# Reshaping a nanobody against a Ferruginibacter HPt domain

The starting design was a 114-residue nanobody aimed at an HPt domain-containing protein from Ferruginibacter. Every structure and change in binding described here was computed, not measured.

Target sequence: MYEAPITIDLSYLYSLTGGDKTFEHMLLTSTVMEVDIMVSGLKAAWESEEPAGIRKYAHSLVSVSAIAGMQQVEGWSRIIDQDFADGKFHPELTELVDNIIASWPAAKSQLEAVIADATSEAGISD

Starting nanobody: QVQLQESGGGLVQAGGSLRLSCAASGSISNFRVSGWYRQAPGKQREFVAISNRVLRGYAGSVKGRFTISRDNAKNTVYLQMNSLEPEDTAVYYCNVIHYATRYWGQGTQVTVSA

This is the structural model for those sequences.
């Protein structure tokens, strides 16, 4: 179904962190964890045809996708968020939902590689 | 729109402790990232402490002395500062990431006398 990975552009994230590698690591790790949750939630809500849940996760994905540099996911999520505002199920948006779900595993792997680089250079403690 | 208000700064003798608070206002969900920065006169703003849901990070100069924490029910971030040194004198700023936007507080003065 999905044949090509999405583009990840972290320039916005770097503008927020200003070259601070510890902040970068913290924001990246938080972002990956949140997208994981939101994509899983979107998938479950879509399968249940639950308009409120679908919109909730699409709405959350807009901001977290912007931070993660996933402009395509941000765009798809924005359309779902807008169209589900009426509280009705919109099956015509199936392709957008499928694109979000299908693109995340590869995008996650790319972000995890960036996190691994940042970990070796950051003074992170628990 | 998030507004942040720091409190808890003041004058303290070396070796003392202070706890800074950063309360968020408005309609808000959990912060993705919360942090503290400081700026001494004539210096650039520098990192002090940062956290997300799982991890915390500290500048080397404060590690072991400062602890960042948060109370999600009150939308408040804390910085516990122990064993304060004169070199910790600065204006302390909190910041958070809420959704995709970084917000800063106006700062609170911490002065550590010898």
């Amino acid at each position: 179904m999905y044949e090509a990975p999405i583009t990840i552009d972290l320039s916005y994230l770097y503008s927020l962190t200003g070259g601070d590698k510890t902040f970068e690591h913290m924001l990246l790790t938080s972002t990956v964890m949140e997208v994981d949750i939101m994509v899983s939630g979107l998938k479950a809500a879509w399968e249940s045809e639950e308009p409120a849940g679908i919109r909730k996760y699409a709405h959350s994905l807009v901001s977290v996708s912007a931070i993660a540099g996933m402009q395509q996911v941000e765009g798809w999520s924005r359309i779902i968020d807008q169209d589900f505002a009426d509280g009705k199920f919109h099956p015509e948006l199936t392709e957008l939902v499928d694109n979000i779900i299908a693109s995340w595993p590869a995008a996650k792997s790319q972000l995890e590689a960036v996190i691994a680089d940042a970990t070796s250079e950051a003074g992170i403690s628990d | 729109q998030v507004q942040l208000q720091e409190s808890g700064g003041g004058l303290v003798q070396a070796g003392g402790s202070l706890r800074l608070s950063c309360a968020a206002s408005g309609s808000i969900s959990n912060f993705r990232v919360s942090g503290w920065y400081r700026q001494a006169p004539g210096k650039q703003r520098e990192f002090v402490a940062i956290s997300n849901r799982v991890l915390r990070g500290y500048a080397g100069s404060v590690k072991g002395r400062f602890t960042i924490s948060r109370d999600n029910a009150k939308n408040t971030v804390y910085l516990q500062m122990n064993s304060l040194e004169p070199e910790d004198t600065a204006v302390y700023y909190c910041n958070v990431i809420h959704y995709a936007t970084r917000y800063w507080g106006q700062g609170t003065q911490v002065t550590v006398s010898a």

Residues are numbered sequentially along each chain, not by an antibody scheme. Substitutions are always in the nanobody, and the residues they contact are the target's.

The nanobody sat on a largely helical surface. Its Val33 (CDR1), Ile50 (CDR2) and Ile97 (CDR3) covered a hydrophobic patch formed by target Phe23, Met26 and Leu27. Around this, its Arg32 formed a salt bridge with target Glu34, Asn52 hydrogen-bonded to target Met26 and Thr29, and CDR3 reached target Tyr12 and Leu16. In the framework, Tyr37 hydrogen-bonded to target Asp20 and Phe47 rested on target Thr22. This was the first lead.

## Design 1

Ser51→Glu, Tyr99→Phe and Arg102→His came together. Ser51 had grazed Met26, Tyr99 had rested on Ser63, and Arg102 had lain against Leu16 and Phe23, hydrogen-bonding to the Leu16 backbone. They were predicted to impair binding severely, and no reliable pose emerged. Histidine may be too short to make arginine's bond, though no substitution was tested alone.

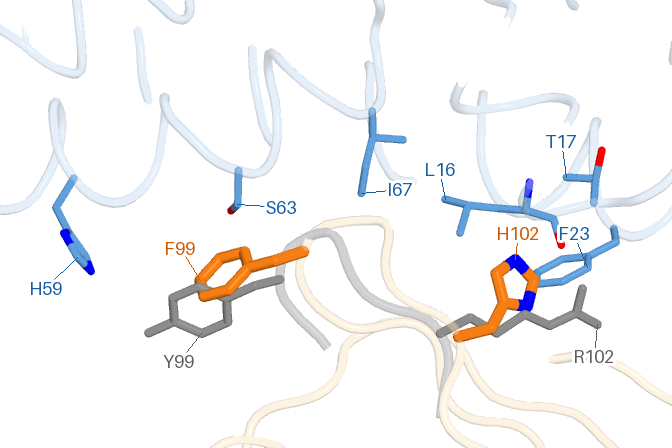
Tyr99→Phe and Arg102→His near target Leu16, Phe23 and Ser63, with old side chains gray, new ones orange and target residues blue. These views use one predicted model apiece and draw its polar contacts as dashes; some don't hold up in repeat predictions, and the text doesn't count them.

## Design 2

Val33→Pro altered a residue on the hydrophobic patch, Gly57→Ala one that skimmed Thr22, Met26 and the target's tail, and Tyr99→Trp the contact with Ser63. Predicted binding fell sharply, with no dependable pose. Proline, which restricts the backbone and lacks an amide hydrogen, may have distorted CDR1.

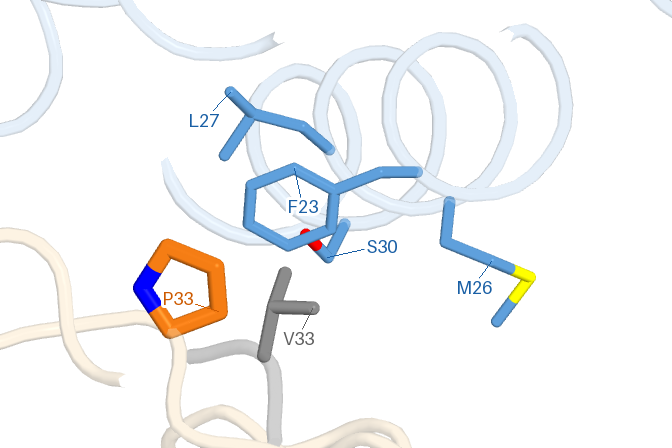
Val33→Pro beside target Phe23, Met26 and Leu27.

## Design 3

Arg32→Lys was paired with Ile97→Val. Arg32 had touched Glu34 and Val64 and hydrogen-bonded to Ser30 and Ser63; Ile97 had covered Phe23 and Leu27. Predicted binding was essentially unchanged, and the lead stayed. Lysine kept the salt bridge and reached Ile67 but lost the hydrogen bonds, while valine held only Phe23. The lost contacts seemed dispensable or compensated.

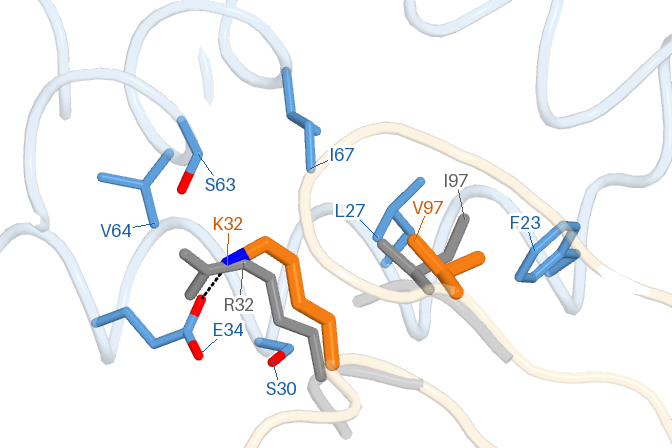
Arg32→Lys and Ile97→Val near target Phe23, Leu27 and Glu34.

## Design 4

Ser51→Asp, Leu55→Tyr and Arg102→Lys changed, respectively, a faint contact with Met26, packing against Met26 and Ile124, and the bond to Leu16. A large predicted loss of binding followed, and the pose was unresolved. As in Design 1, an acid at 51 accompanied removal of Arg102, so either could be responsible.

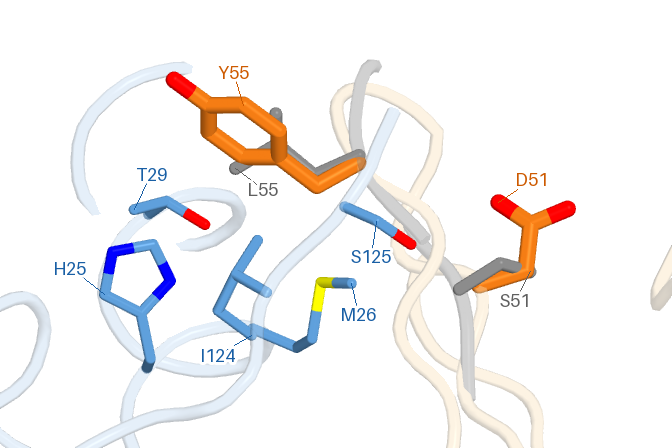
Leu55→Tyr and Ser51→Asp near target Met26, Thr29 and Ile124.

## Design 5

Arg32→Lys again replaced the partner of Glu34, now with Arg56→Tyr, where the backbone had hydrogen-bonded to Ser125. The pair was predicted to impair binding and gave no trustworthy pose. Lysine had been tolerated in Design 3, which casts suspicion on Tyr56, although a backbone contact does not explain why.

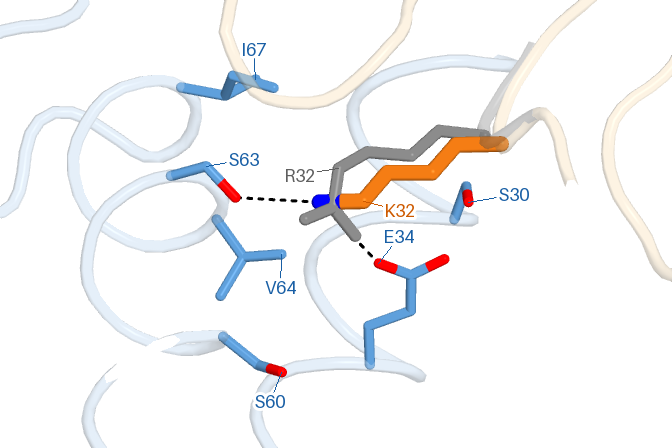
Arg32→Lys near target Ser30, Glu34 and Ser63.

## Design 6

Asn52→Ser joined Gly57→Thr. Asn52 had nestled against Met26 and Ser30, bonding to the Met26 backbone and Thr29; Gly57 had made only glancing contacts. Binding was predicted to suffer badly, and the model could not place the nanobody confidently. Serine may be too short to replace asparagine's amide.

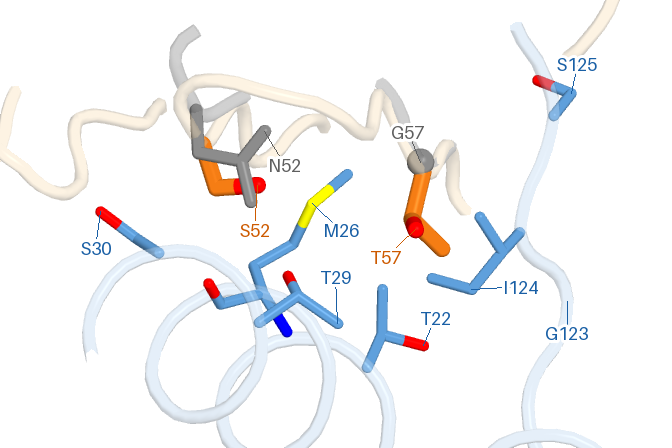
Asn52→Ser and Gly57→Thr near target Met26, Thr29 and Ser30.

## Design 7

Leu55→Arg replaced the residue against Met26 and Ile124, and Gly57→Thr the lightly touching glycine. This was predicted to improve binding and became the current lead. Arg55 only brushed Met26 and Asp126, but Thr57 packed against Met26. Elsewhere, nanobody Arg53 gained a salt bridge with Glu34 and Tyr37 settled against Asp20, suggesting a better-seated interface. Acceptance of Thr57 also implicated Asn52→Ser in Design 6.

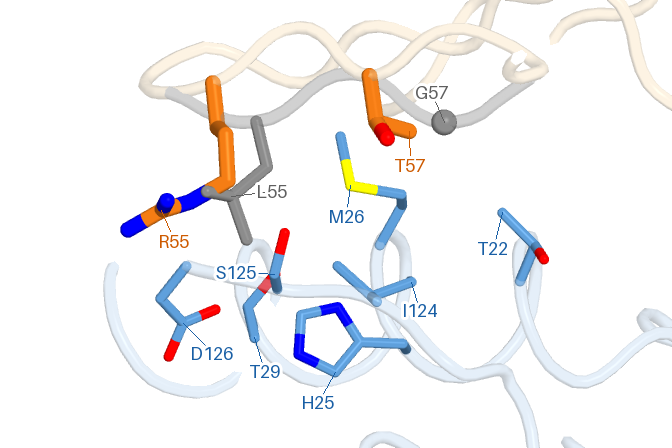
Leu55→Arg and Gly57→Thr near target Met26, Ile124 and Asp126.

## Design 8

Asn52→Arg, Thr57→Ser and Tyr99→Asp altered the bonds to Met26 and Thr29, the packing on Met26 and the contact with Ser63. The trio was predicted to impair binding greatly, leaving no credible pose. Arginine may not fit where asparagine tucked against the helix.

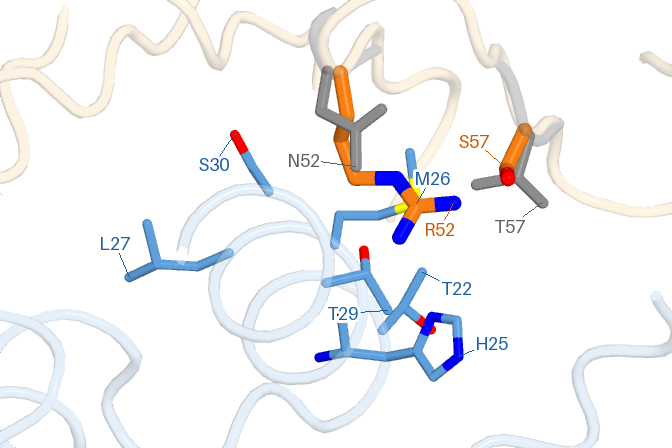
Asn52→Arg and Thr57→Ser near target Met26, Thr29 and Ser30.

## Design 9

Arg32→Tyr, Tyr99→Trp and Thr101→Phe placed aromatics at positions that had bridged to Glu34, leaned on Ser63 and grazed Tyr12 and Leu16. Predicted binding dropped steeply, and no pose was convincing. Their combined bulk may have crowded CDR1 and CDR3.

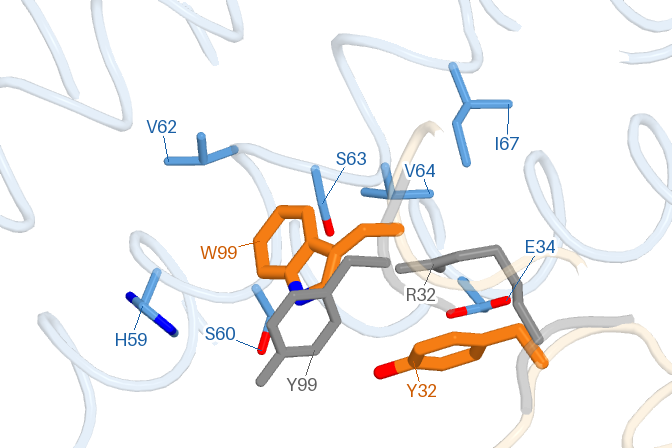
Arg32→Tyr and Tyr99→Trp near target Glu34, Ser63 and Ile67.

## Design 10

Ile97→Tyr enlarged the residue on Phe23 and Leu27, while Tyr99→Ala trimmed the one on Ser63. Together they were predicted to impair binding. Tyr97 additionally reached Leu16, and Ala99 made no lasting contact. Nanobody Arg102 gained a salt bridge with Asp20, but Arg32 lost Ser30, Ser63 and Val64. The ring may have shifted the neighboring loops.

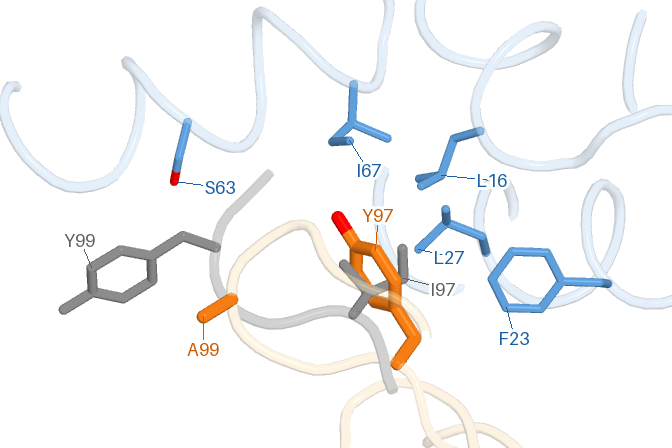
Ile97→Tyr and Tyr99→Ala near target Leu16, Phe23 and Ser63.

## Design 11

Arg32→Ser shortened a partner of Glu34, Ile97→Trp enlarged the residue on Phe23 and Leu27, and Ala100→Tyr changed one that touched Ser63 and Ile67 and bonded through its backbone to Tyr12. The predicted impairment was large. Both rings found extra contacts, and Arg102 paired with Asp20, but Ser32 scarcely reached the target. The bonds to Tyr12 and Leu16, both Glu34 salt bridges and Thr57's packing disappeared. Added bulk probably displaced a better arrangement.

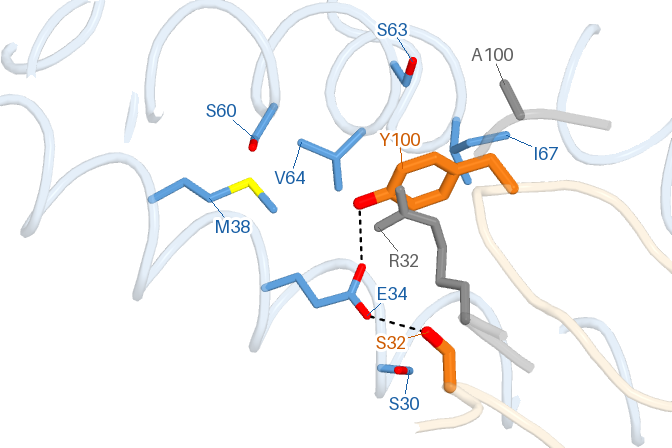
Ala100→Tyr and Arg32→Ser near target Glu34, Ser63 and Ile67.

## Design 12

Arg32→Leu removed a salt bridge to Glu34 and changed the residue bonded to Ser30 and Ser63; Thr101→Asp replaced one just touching Tyr12 and Leu16. Predicted binding improved, making this the current lead. Leu32 lay against Leu27, Ser30 and Glu34, and Asp101 hydrogen-bonded to Tyr12. Nanobody Asn52 traded its Met26 bond for one to Ser30, and Thr57 lost its packing. Leucine plausibly extended the hydrophobic cover while Arg53 still satisfied Glu34, though either substitution could have contributed.

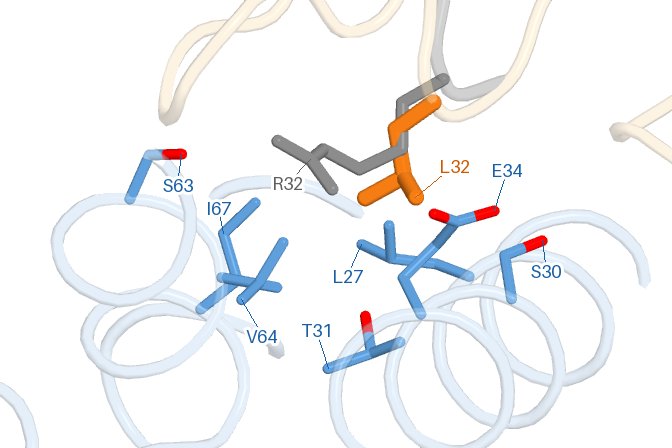
Arg32→Leu beside target Leu27, Ser30 and Glu34.

## Design 13

Leu32→Ala and Val33→Glu changed neighbors that together covered Phe23, Met26, Leu27, Ser30 and Glu34. They were predicted to impair binding heavily. The nanobody moved to another site, where Glu33 hydrogen-bonded to Thr94 and Ala32 grazed Thr94 and Asp98. Burying a charge on the original patch would probably have been costly.

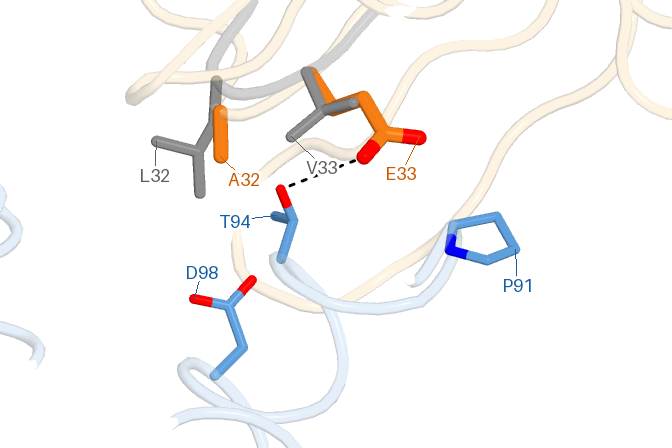
Leu32→Ala and Val33→Glu with target Pro91, Thr94 and Asp98.

## Design 14

Val33→His, Asn52→Tyr and Arg53→Asn altered the contact with the patch, the Ser30 hydrogen bond and the Glu34 salt bridge. Binding was predicted to weaken drastically, with no reliable pose. Each changed a substantial contact, so the cause could not be narrowed down.

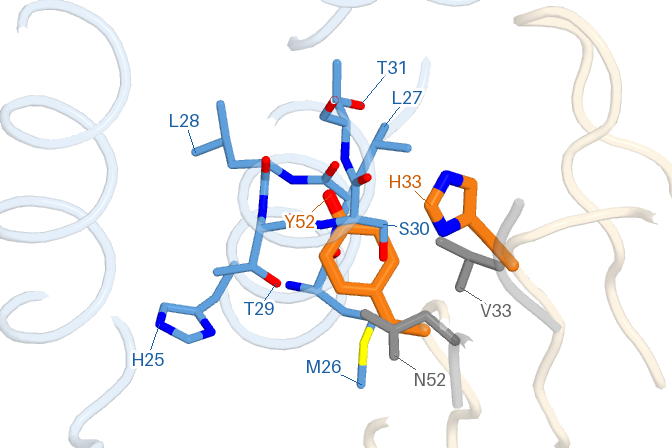
Asn52→Tyr and Val33→His near target Met26, Leu27 and Ser30.

## Design 15

Val33→Leu enlarged the residue on the patch, Tyr99→Asp replaced the ring on Ser63, and Asp101→Ala removed a hydrogen bond to Tyr12. The combination was predicted to improve binding and became the current lead. Leu33 kept Phe23, Met26 and Leu27, perhaps filling the space more fully. Asp99 and Ala101 hardly touched the target, while nanobody Ala100 gained packing on Ser63. Neither the Tyr99 ring nor Asp101's bond therefore seemed essential.

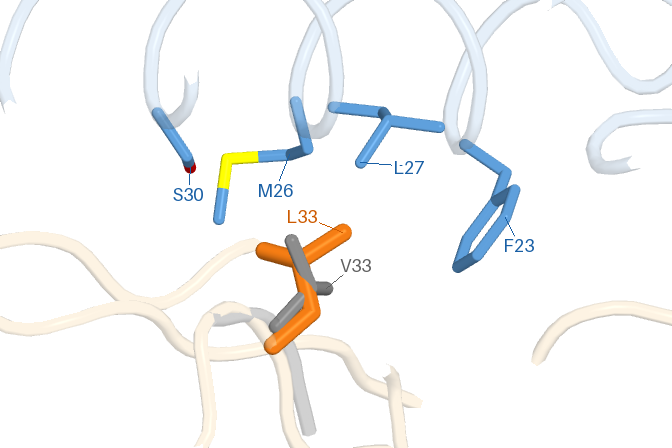
Val33→Leu against target Phe23, Met26 and Leu27.

## Design 16

Asn52→Gln lengthened the residue bonded to Ser30, while Arg55→Ser and Asp99→Thr changed slight contacts with Met26 and Ser63. A major impairment of binding was predicted, and the pose was uncertain. With the other positions so peripheral, Gln52 was the likeliest cause: even one extra methylene may misplace the amide.

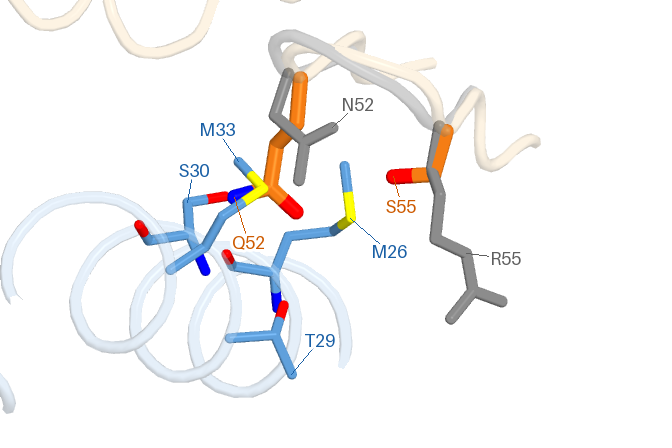
Asn52→Gln and Arg55→Ser near target Met26, Thr29 and Ser30.

## Design 17

Leu33→Tyr and Ile50→Thr changed two residues on Phe23 and Met26, with Leu33 also touching Leu27. These were predicted to impair binding strongly and yielded no dependable pose. Tyrosine may have overfilled the site while threonine thinned its hydrophobic cover.

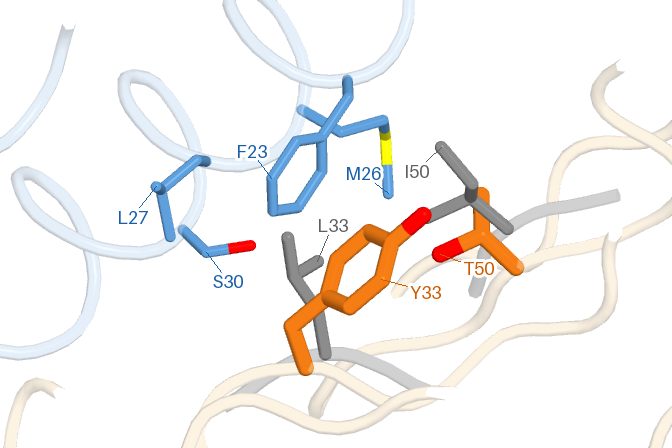
Leu33→Tyr and Ile50→Thr near target Phe23, Met26 and Leu27.

## The final design and what the target favors

Design 15 was the best overall, carrying Arg32→Leu, Val33→Leu, Leu55→Arg, Gly57→Thr, Tyr99→Asp and Thr101→Ala. It was predicted to bind far better than the start, with moderate confidence in the modelled interface.

Final nanobody: QVQLQESGGGLVQAGGSLRLSCAASGSISNFLLSGWYRQAPGKQREFVAISNRVRRTYAGSVKGRFTISRDNAKNTVYLQMNSLEPEDTAVYYCNVIHDAARYWGQGTQVTVSA

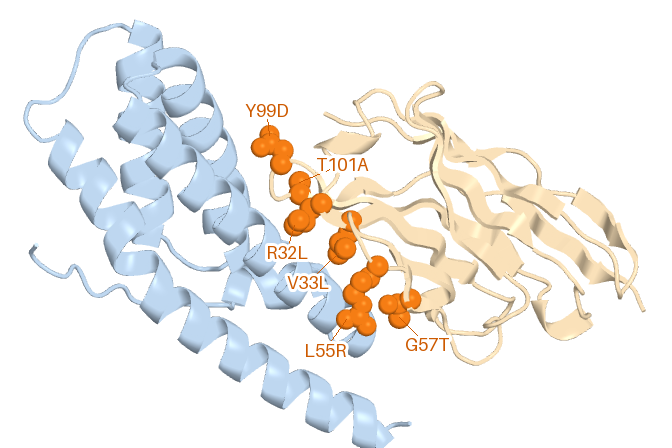
The final complex, with the target pale blue, the nanobody pale orange and side chains that differ from the start as orange spheres.

The predictions favored medium-sized aliphatic side chains over target Phe23, Met26 and Leu27, supplied by nanobody Leu32, Leu33, Ile50 and Ile97. Around that core, they favored keeping Asn52 at target Ser30, Arg53 at Glu34, a small Ala100 bonding to Tyr12, and Arg102 reaching the Leu16 backbone. Framework Tyr37 and Phe47 kept their contacts but were never varied.

Because substitutions always came in groups, the cautions are inferences. The predictions argued against proline, charge or rings at nanobody position 33, bulky aromatics at 97 and 100, acids at 51, and every replacement tried for Asn52.